Antibody variants against a Prevotellaceae helicase associated domain

The binder covers a largely helical face of a helicase associated domain-containing protein from Prevotellaceae. A run of glutamates makes this surface acidic, with a short loop on one side and a hydrophobic patch of tryptophan, methionine and valine on the other.

Target sequence: MTQDERWVVKWREVMDFMTVNKRRPSKFVDEERGMRNWWKHQQKLFNAGELKEERVEMFNQLLELGERYKHINQWM

Starting antibody Fv: VH: EVQLVESGGGVVQPGGSLRLSCAVSGFTPNSYSDHWVRQAPGKGLDWVSLIRKSGGSTYYADSVKGRFTISRDSSKNSLYLQMNSLRTEDTALYYCAKRELKKVGILVRISEIWGQGTMVTVSS VL: DIQMTQSPSSLSASVGDRVTITCRASQSIVFLLNWYQQKPGKAPKLLIYVASKLQSGVPSRFSGSGSGTDFTLTISSLQPEDFATYYCQQSFSTPRTFGPGTKVDIK

Backbone model:
Amino acid sequence: MTQDERWVVKWREVMDFMTVNKRRPSKFVDEERGMRNWWKHQQKLFNAGELKEERVEMFNQLLELGERYKHINQWM
Amino acid sequence: EVQLVESGGGVVQPGGSLRLSCAVSGFTPNSYSDHWVRQAPGKGLDWVSLIRKSGGSTYYADSVKGRFTISRDSSKNSLYLQMNSLRTEDTALYYCAKRELKKVGILVRISEIWGQGTMVTVSS
Amino acid sequence: DIQMTQSPSSLSASVGDRVTITCRASQSIVFLLNWYQQKPGKAPKLLIYVASKLQSGVPSRFSGSGSGTDFTLTISSLQPEDFATYYCQQSFSTPRTFGPGTKVDIK
Repeated sequence: MTQDERWVVKWREVMDFMTVNKRRPSKFVDEERGMRNWWKHQQKLFNAGELKEERVEMFNQLLELGERYKHINQWM
Repeated sequence: EVQLVESGGGVVQPGGSLRLSCAVSGFTPNSYSDHWVRQAPGKGLDWVSLIRKSGGSTYYADSVKGRFTISRDSSKNSLYLQMNSLRTEDTALYYCAKRELKKVGILVRISEIWGQGTMVTVSS
Repeated sequence: DIQMTQSPSSLSASVGDRVTITCRASQSIVFLLNWYQQKPGKAPKLLIYVASKLQSGVPSRFSGSGSGTDFTLTISSLQPEDFATYYCQQSFSTPRTFGPGTKVDIK
């Protein structure tokens, strides 16, 4: 599996989580911490302009979905 | 207004070399990747190469790999394509393009700027 | 490498017609598909990126859809200025590849 394919798998995992659970992954839930940590790392790269161009477009979609559920998740 | 101007095209025999330049008039602080795209007369678009802003990684179409080198001189705000061992099938109009990503709120907007092309003719 | 195909290779239509152009990738590109318009003697113009988002200044009669391997560009009411060749391009992986193009002629 290529590095790009591996990245897409993780991206889809996070997207699917939010679609099913109607909330963002939580740092306080063991099963979700990996997804949340991955997100934070990508966010750092995104904010620094260092995320691969191809991934920026996919990460935008993740951010849009996450904004939809941000209010629900902020107290968890 | 930002404009891209390609230069360095011309007529060359097979096996020859040319260096294409792409000069930027104006300020492009948000350029994320720079590209060369070519179009043979009467044919479709053919992606040639890109160089990433971050890390300077370069990528090439299989048809040009090992013969063409993309490079950037940030001090001159210029993009280059060194073309060696030219073949008749390299005959095309060569465009440079810059892909810019601009952060707007939490999202990024995408834009592209294209030049008008410089003609390369490889004939014996 | 990801191969891109387009259908049809050319078409003729009347002003006001609904026109649909399809693009297919040899493997999933998720939604990282651009559509370009090129008029004779001009540089290509980005119309749509990420399959469905219109670039600034592009008329709303243009729309795009699709994900995975199958994508469409639709012109809801063809105008005389839409005479051009249309290219899809995947931007998921390098080498970035264009489709062969679809020429649209106005009757």

Numbering is sequential along each chain. Binder residues are marked heavy or light, and all others belong to the target. Every structure and binding outcome here comes from computation rather than experiment. The starting Fv is the first working design.

Predicted affinity after heavy S54→L/heavy L107→W: reduced. Heavy S54 only grazes E50, while heavy L107 in CDR-H3 lies against N60, L63 and E64. Tryptophan may be too bulky for that helix surface, but the variant has no reliable pose, and neither mutation can be singled out.

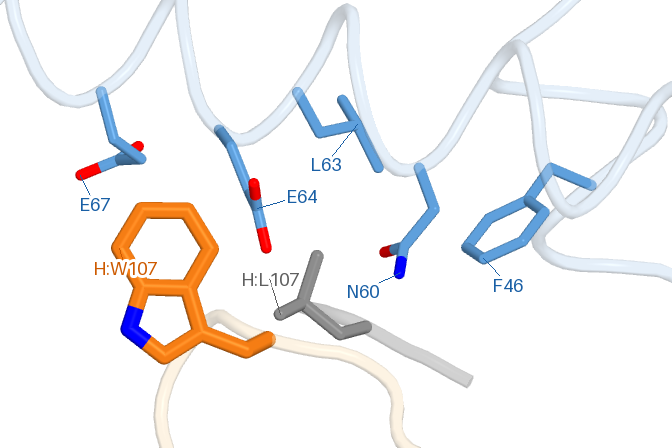
Heavy L107→W by target N60, L63 and E64, with the old side chain gray, the new one orange and target residues blue. These views use one predicted model apiece and draw its polar contacts as dashes; some don't hold up in repeat predictions, and the text doesn't count them.

Should the binder carry heavy S33→R/light F31→Y, its affinity is predicted to fall sharply. Heavy S33 hydrogen-bonds to E53, and light F31 rests on W11, M58 and Q61. Arginine might crowd a site that fits serine, and tyrosine brings a hydroxyl to a mostly nonpolar patch. No dependable pose emerges to test either idea.

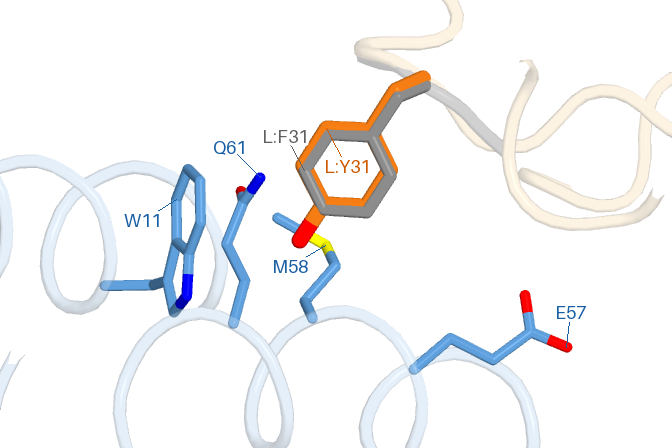
Light F31→Y with target W11, M58 and Q61.

With heavy Y32→P/heavy R52→S/heavy L107→F in place, the binder is expected to fall far short of the working design. Heavy Y32 hydrogen-bonds to the backbone of G49 and L51, and heavy R52 forms a salt bridge with E54. Proline and serine cannot reproduce these bonds, and phenylalanine enlarges the side chain facing L63. The resulting placement is uncertain.

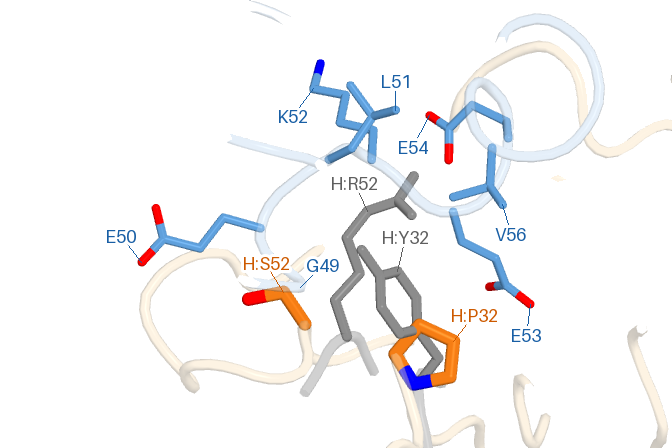
Heavy Y32→P/heavy R52→S with target G49, L51, E53 and E54.

Versus the working design, the light V50→F variant is predicted to be the weaker binder. The valine in CDR-L2 sits against E57, whereas the phenylalanine meets M58 and the binder shifts. New contacts form with E5, E57 and R68, but heavy Y32 loses both backbone hydrogen bonds and heavy R52 its salt bridge. The ring seems too large for the original arrangement.

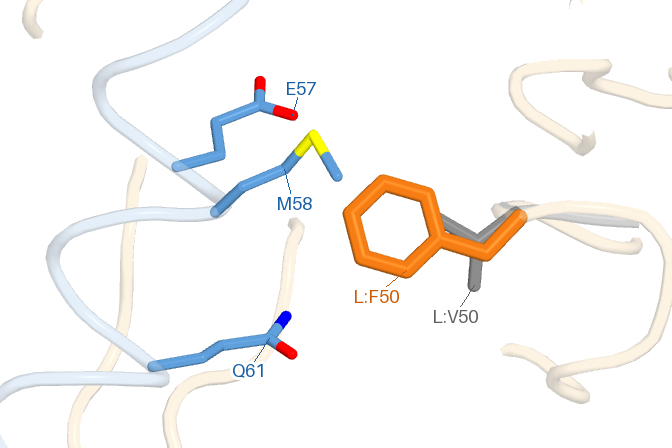
Light V50→F with target E57, M58 and Q61.

Modelled affinity after light V30→M/light L32→K: reduced. Both CDR-L1 residues touch M58, with light V30 also reaching W11 and light L32 reaching E57. Lysine could in principle pair with a glutamate, but putting a charge beside M58 may cost more. The model cannot place this variant with confidence.

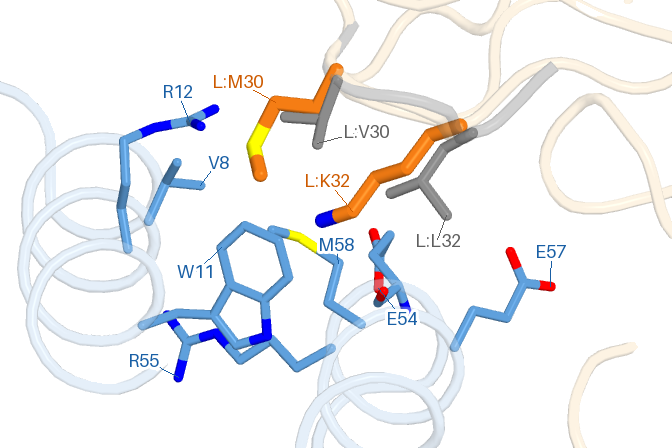
Light V30→M/light L32→K with target W11, E57 and M58.

If the binder takes heavy Y32→L/light L32→F, its computed affinity drops steeply. Leucine lacks the hydroxyl that lets heavy Y32 bond to the target loop, and phenylalanine adds bulk against E57 and M58. With no settled pose, this variant cannot separate the two effects.

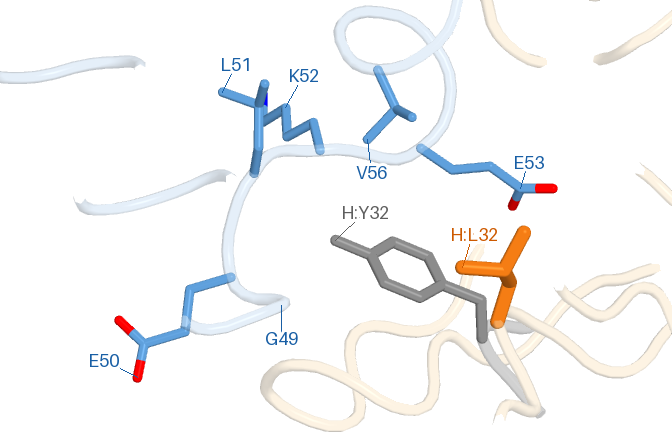
Heavy Y32→L with target G49, L51, E53 and V56.

With heavy R52→K/heavy I110→A in place, the binder is predicted to underperform the working design. Lysine keeps the salt bridge to E54, but alanine hardly reaches E57, which the isoleucine covers. Heavy Y32 also loses its bond to G49. Thinner packing is a plausible cause, although the lysine may contribute.

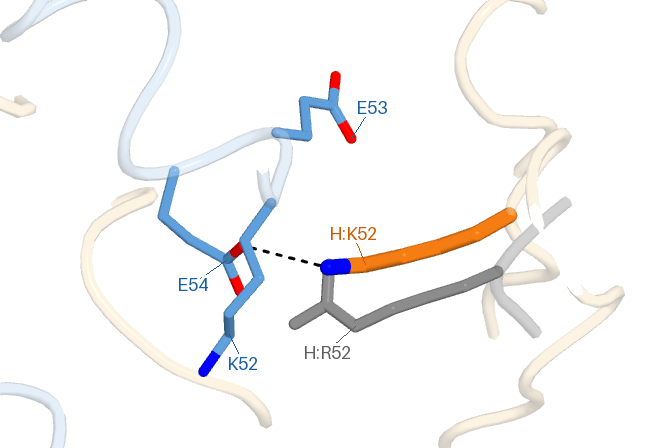
Heavy R52→K with target K52, E53 and E54.

Versus the working design, the heavy K103→R/light F31→I variant is the stronger binder in the prediction. The arginine gives up the lysine's hydrogen bond to N47 and finds no stable partner. The isoleucine keeps W11 and Q61 but releases M58, and light V50 now reaches Q61. Contacts with G49, E53 and V56 are lost elsewhere, so the gain is not readily explained. Both mutations enter the working design.

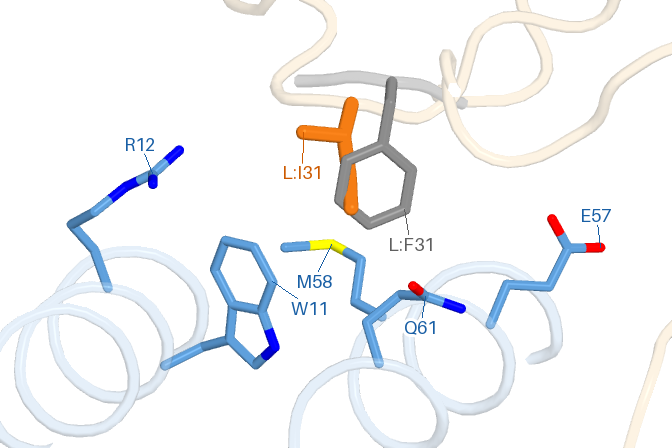
Light F31→I with target W11, M58 and Q61.

Predicted affinity after heavy S54→V: improved. The serine in CDR-H2 brushes G49, and the valine brushes both G49 and E50. Further away, heavy L107 regains N60 and light R96 regains its salt bridge to E54. With so little direct contact, the benefit may lie in how the binder seats. The valine is carried forward.

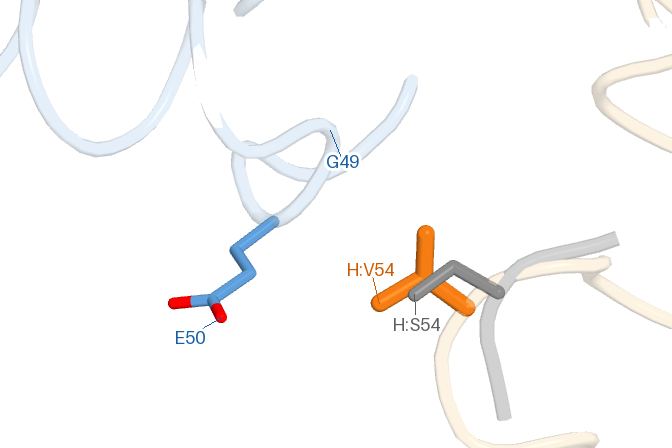
Heavy S54→V with target G49 and E50.

Should the binder carry heavy R52→K/light L32→F/light S91→Y, its affinity is expected to fall a long way. Heavy R52 now bridges both E53 and E54, light L32 lies against E54, E57 and M58, and light S91 skims E54 and E57. Two new rings could overfill this area, though no trustworthy pose results. Both variants with light L32→F fare very poorly, which casts suspicion on it without isolating it.

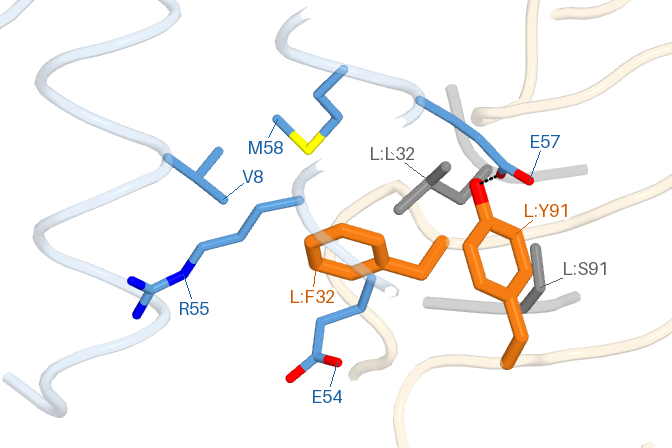
Light L32→F/light S91→Y with target E54, E57 and M58.

With heavy Y32→A/light L32→I/light R96→Y in place, the modelled binder trails the working design by a wide margin. Alanine touches E53 but loses the tyrosine's backbone bonds, now to L51 and E53. Isoleucine misses E54, and light I31 slips off W11. Light Y96 holds no lasting contact where arginine bridges E53 and E54, and that lost charge pairing is a likely contributor.

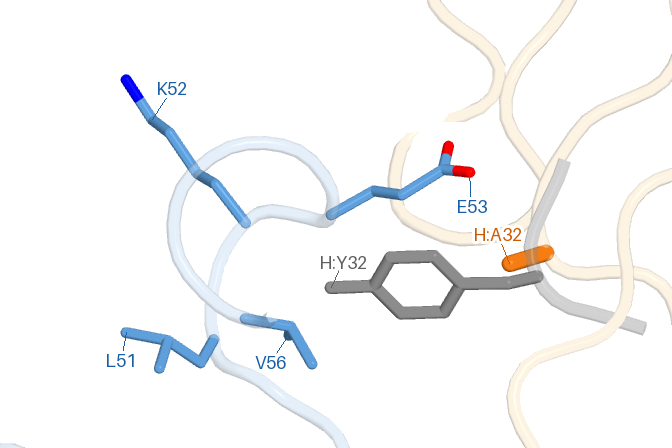
Heavy Y32→A with target L51, K52 and E53.

Versus the working design, the heavy Y32→L/heavy L107→I/heavy I110→E variant is predicted to bind more weakly. Heavy L32 keeps only packing on E53, and heavy I107 keeps E64 but loses N60 and L63. Heavy E110 sets a negative charge beside E57, where repulsion is likely. Heavy R99 also loses its bridge to E53, and heavy R103 drops contacts it has picked up with F46 and N47.

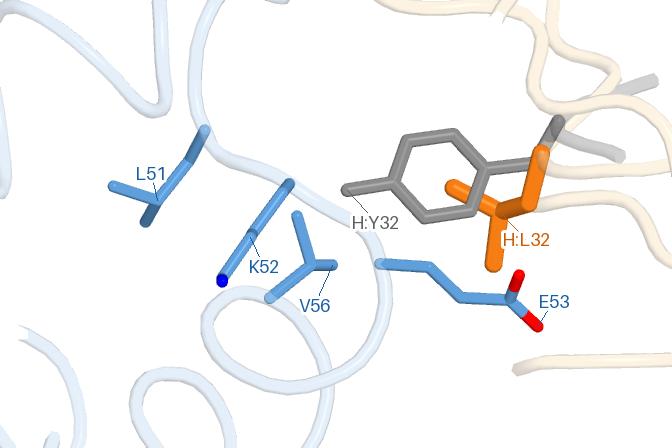
Heavy Y32→L with target L51, K52 and E53.

Computed affinity after heavy P29→F/heavy Y32→L/light I29→V: improved. Neither position 29 touches the target consistently, before or after. Heavy L32 again trades the tyrosine's hydrogen bonds for simple packing on E53. Heavy R103 exchanges its previous contacts for a bond to the F46 backbone, and heavy L101 leaves V56. These changes do not explain the gain, which might come from loop shape. They do suggest that the tyrosine is dispensable in this setting, and all three mutations join the working design.

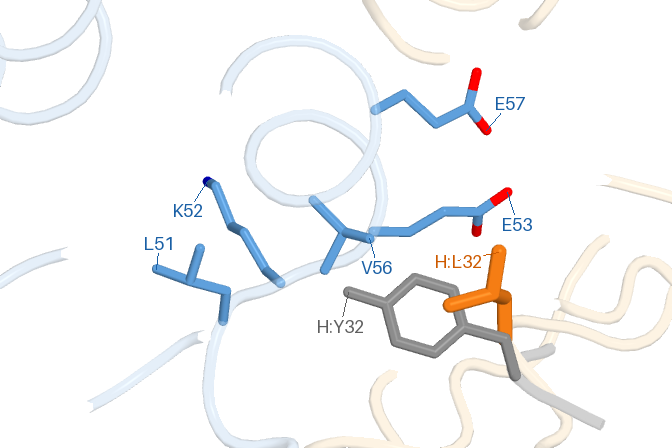
Heavy Y32→L with target L51, E53 and V56.

If the binder carries light I31→N, its predicted affinity falls sharply. The isoleucine packs against W11 and Q61, while the asparagine hydrogen-bonds to Q61 and leaves W11. Light K53 also loses Q61, and heavy R52 comes close to the like-charged target K52. This single mutation suggests that a hydrogen bond is a poor substitute for nonpolar cover on the tryptophan.

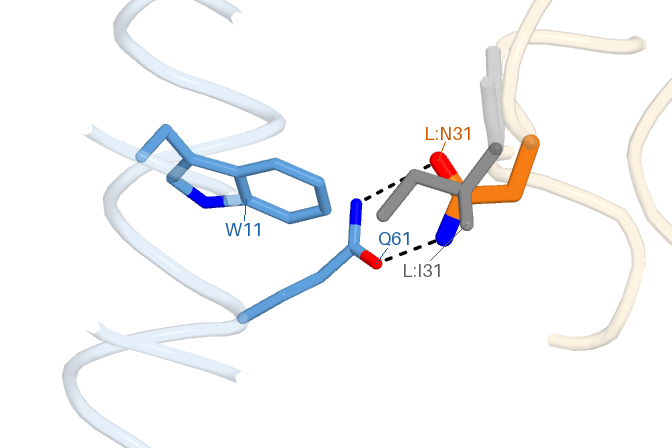
Light I31→N with target W11 and Q61.

With heavy L32→W/light V50→I/light F92→P in place, the binder is predicted to lag far behind the working design. The first two mutations add bulk where heavy L32 meets E53 and light V50 meets E57 and Q61. The third removes the ring resting on V8 and constrains CDR-L3. The pose is too uncertain to apportion the loss.

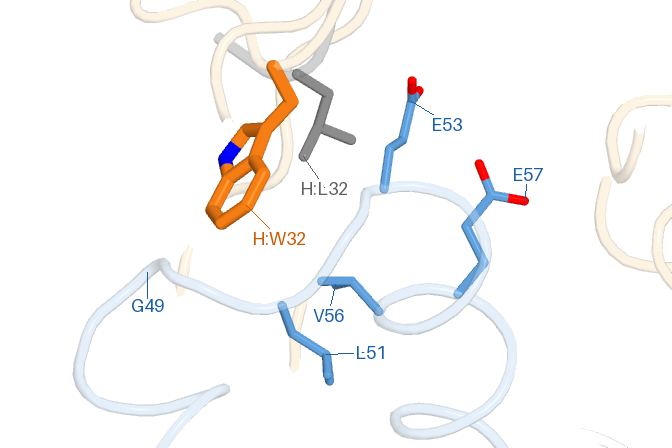
Heavy L32→W with target L51, E53 and V56.

The best design overall carries heavy P29→F/heavy Y32→L/heavy S54→V/heavy K103→R and light I29→V/light F31→I. It is predicted to bind far better than the start, with a confidently modelled interface.

Final sequence: VH: EVQLVESGGGVVQPGGSLRLSCAVSGFTFNSLSDHWVRQAPGKGLDWVSLIRKVGGSTYYADSVKGRFTISRDSSKNSLYLQMNSLRTEDTALYYCAKRELKRVGILVRISEIWGQGTMVTVSS VL: DIQMTQSPSSLSASVGDRVTITCRASQSVVILLNWYQQKPGKAPKLLIYVASKLQSGVPSRFSGSGSGTDFTLTISSLQPEDFATYYCQQSFSTPRTFGPGTKVDIK

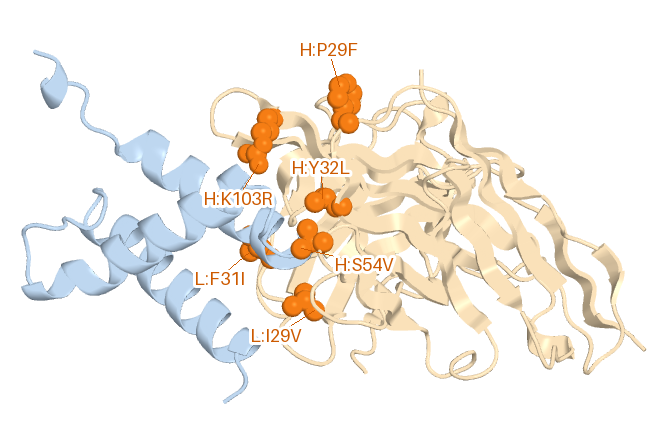
The final complex, with the target pale blue, the binder pale orange and side chains that differ from the start as orange spheres.

The predictions favor positive charge facing the target's glutamates. Heavy R52 and light R96 pair with E53 and E54, heavy R99 with E53 and E57, and light K53 with E64, while heavy S33 adds a hydrogen bond to E53. Around these, they favor mostly aliphatic packing: light V30, I31 and L32 over the W11 and M58 patch, light V50 and heavy I110 on E57, and heavy I106, L107 and V108 along the helix from N60 to E67. Light F92 covers V8. At the edge, valine is preferred to serine at heavy 54, and leucine can serve at heavy 32.

The clearest things to avoid, each tested alone, are a polar asparagine at light 31 and a bulky ring at light 50. Evidence from combined mutations also argues, less firmly, against aromatics at light 32 or heavy 107, a small or acidic residue at heavy 110, and removing the arginines that face E53 and E54.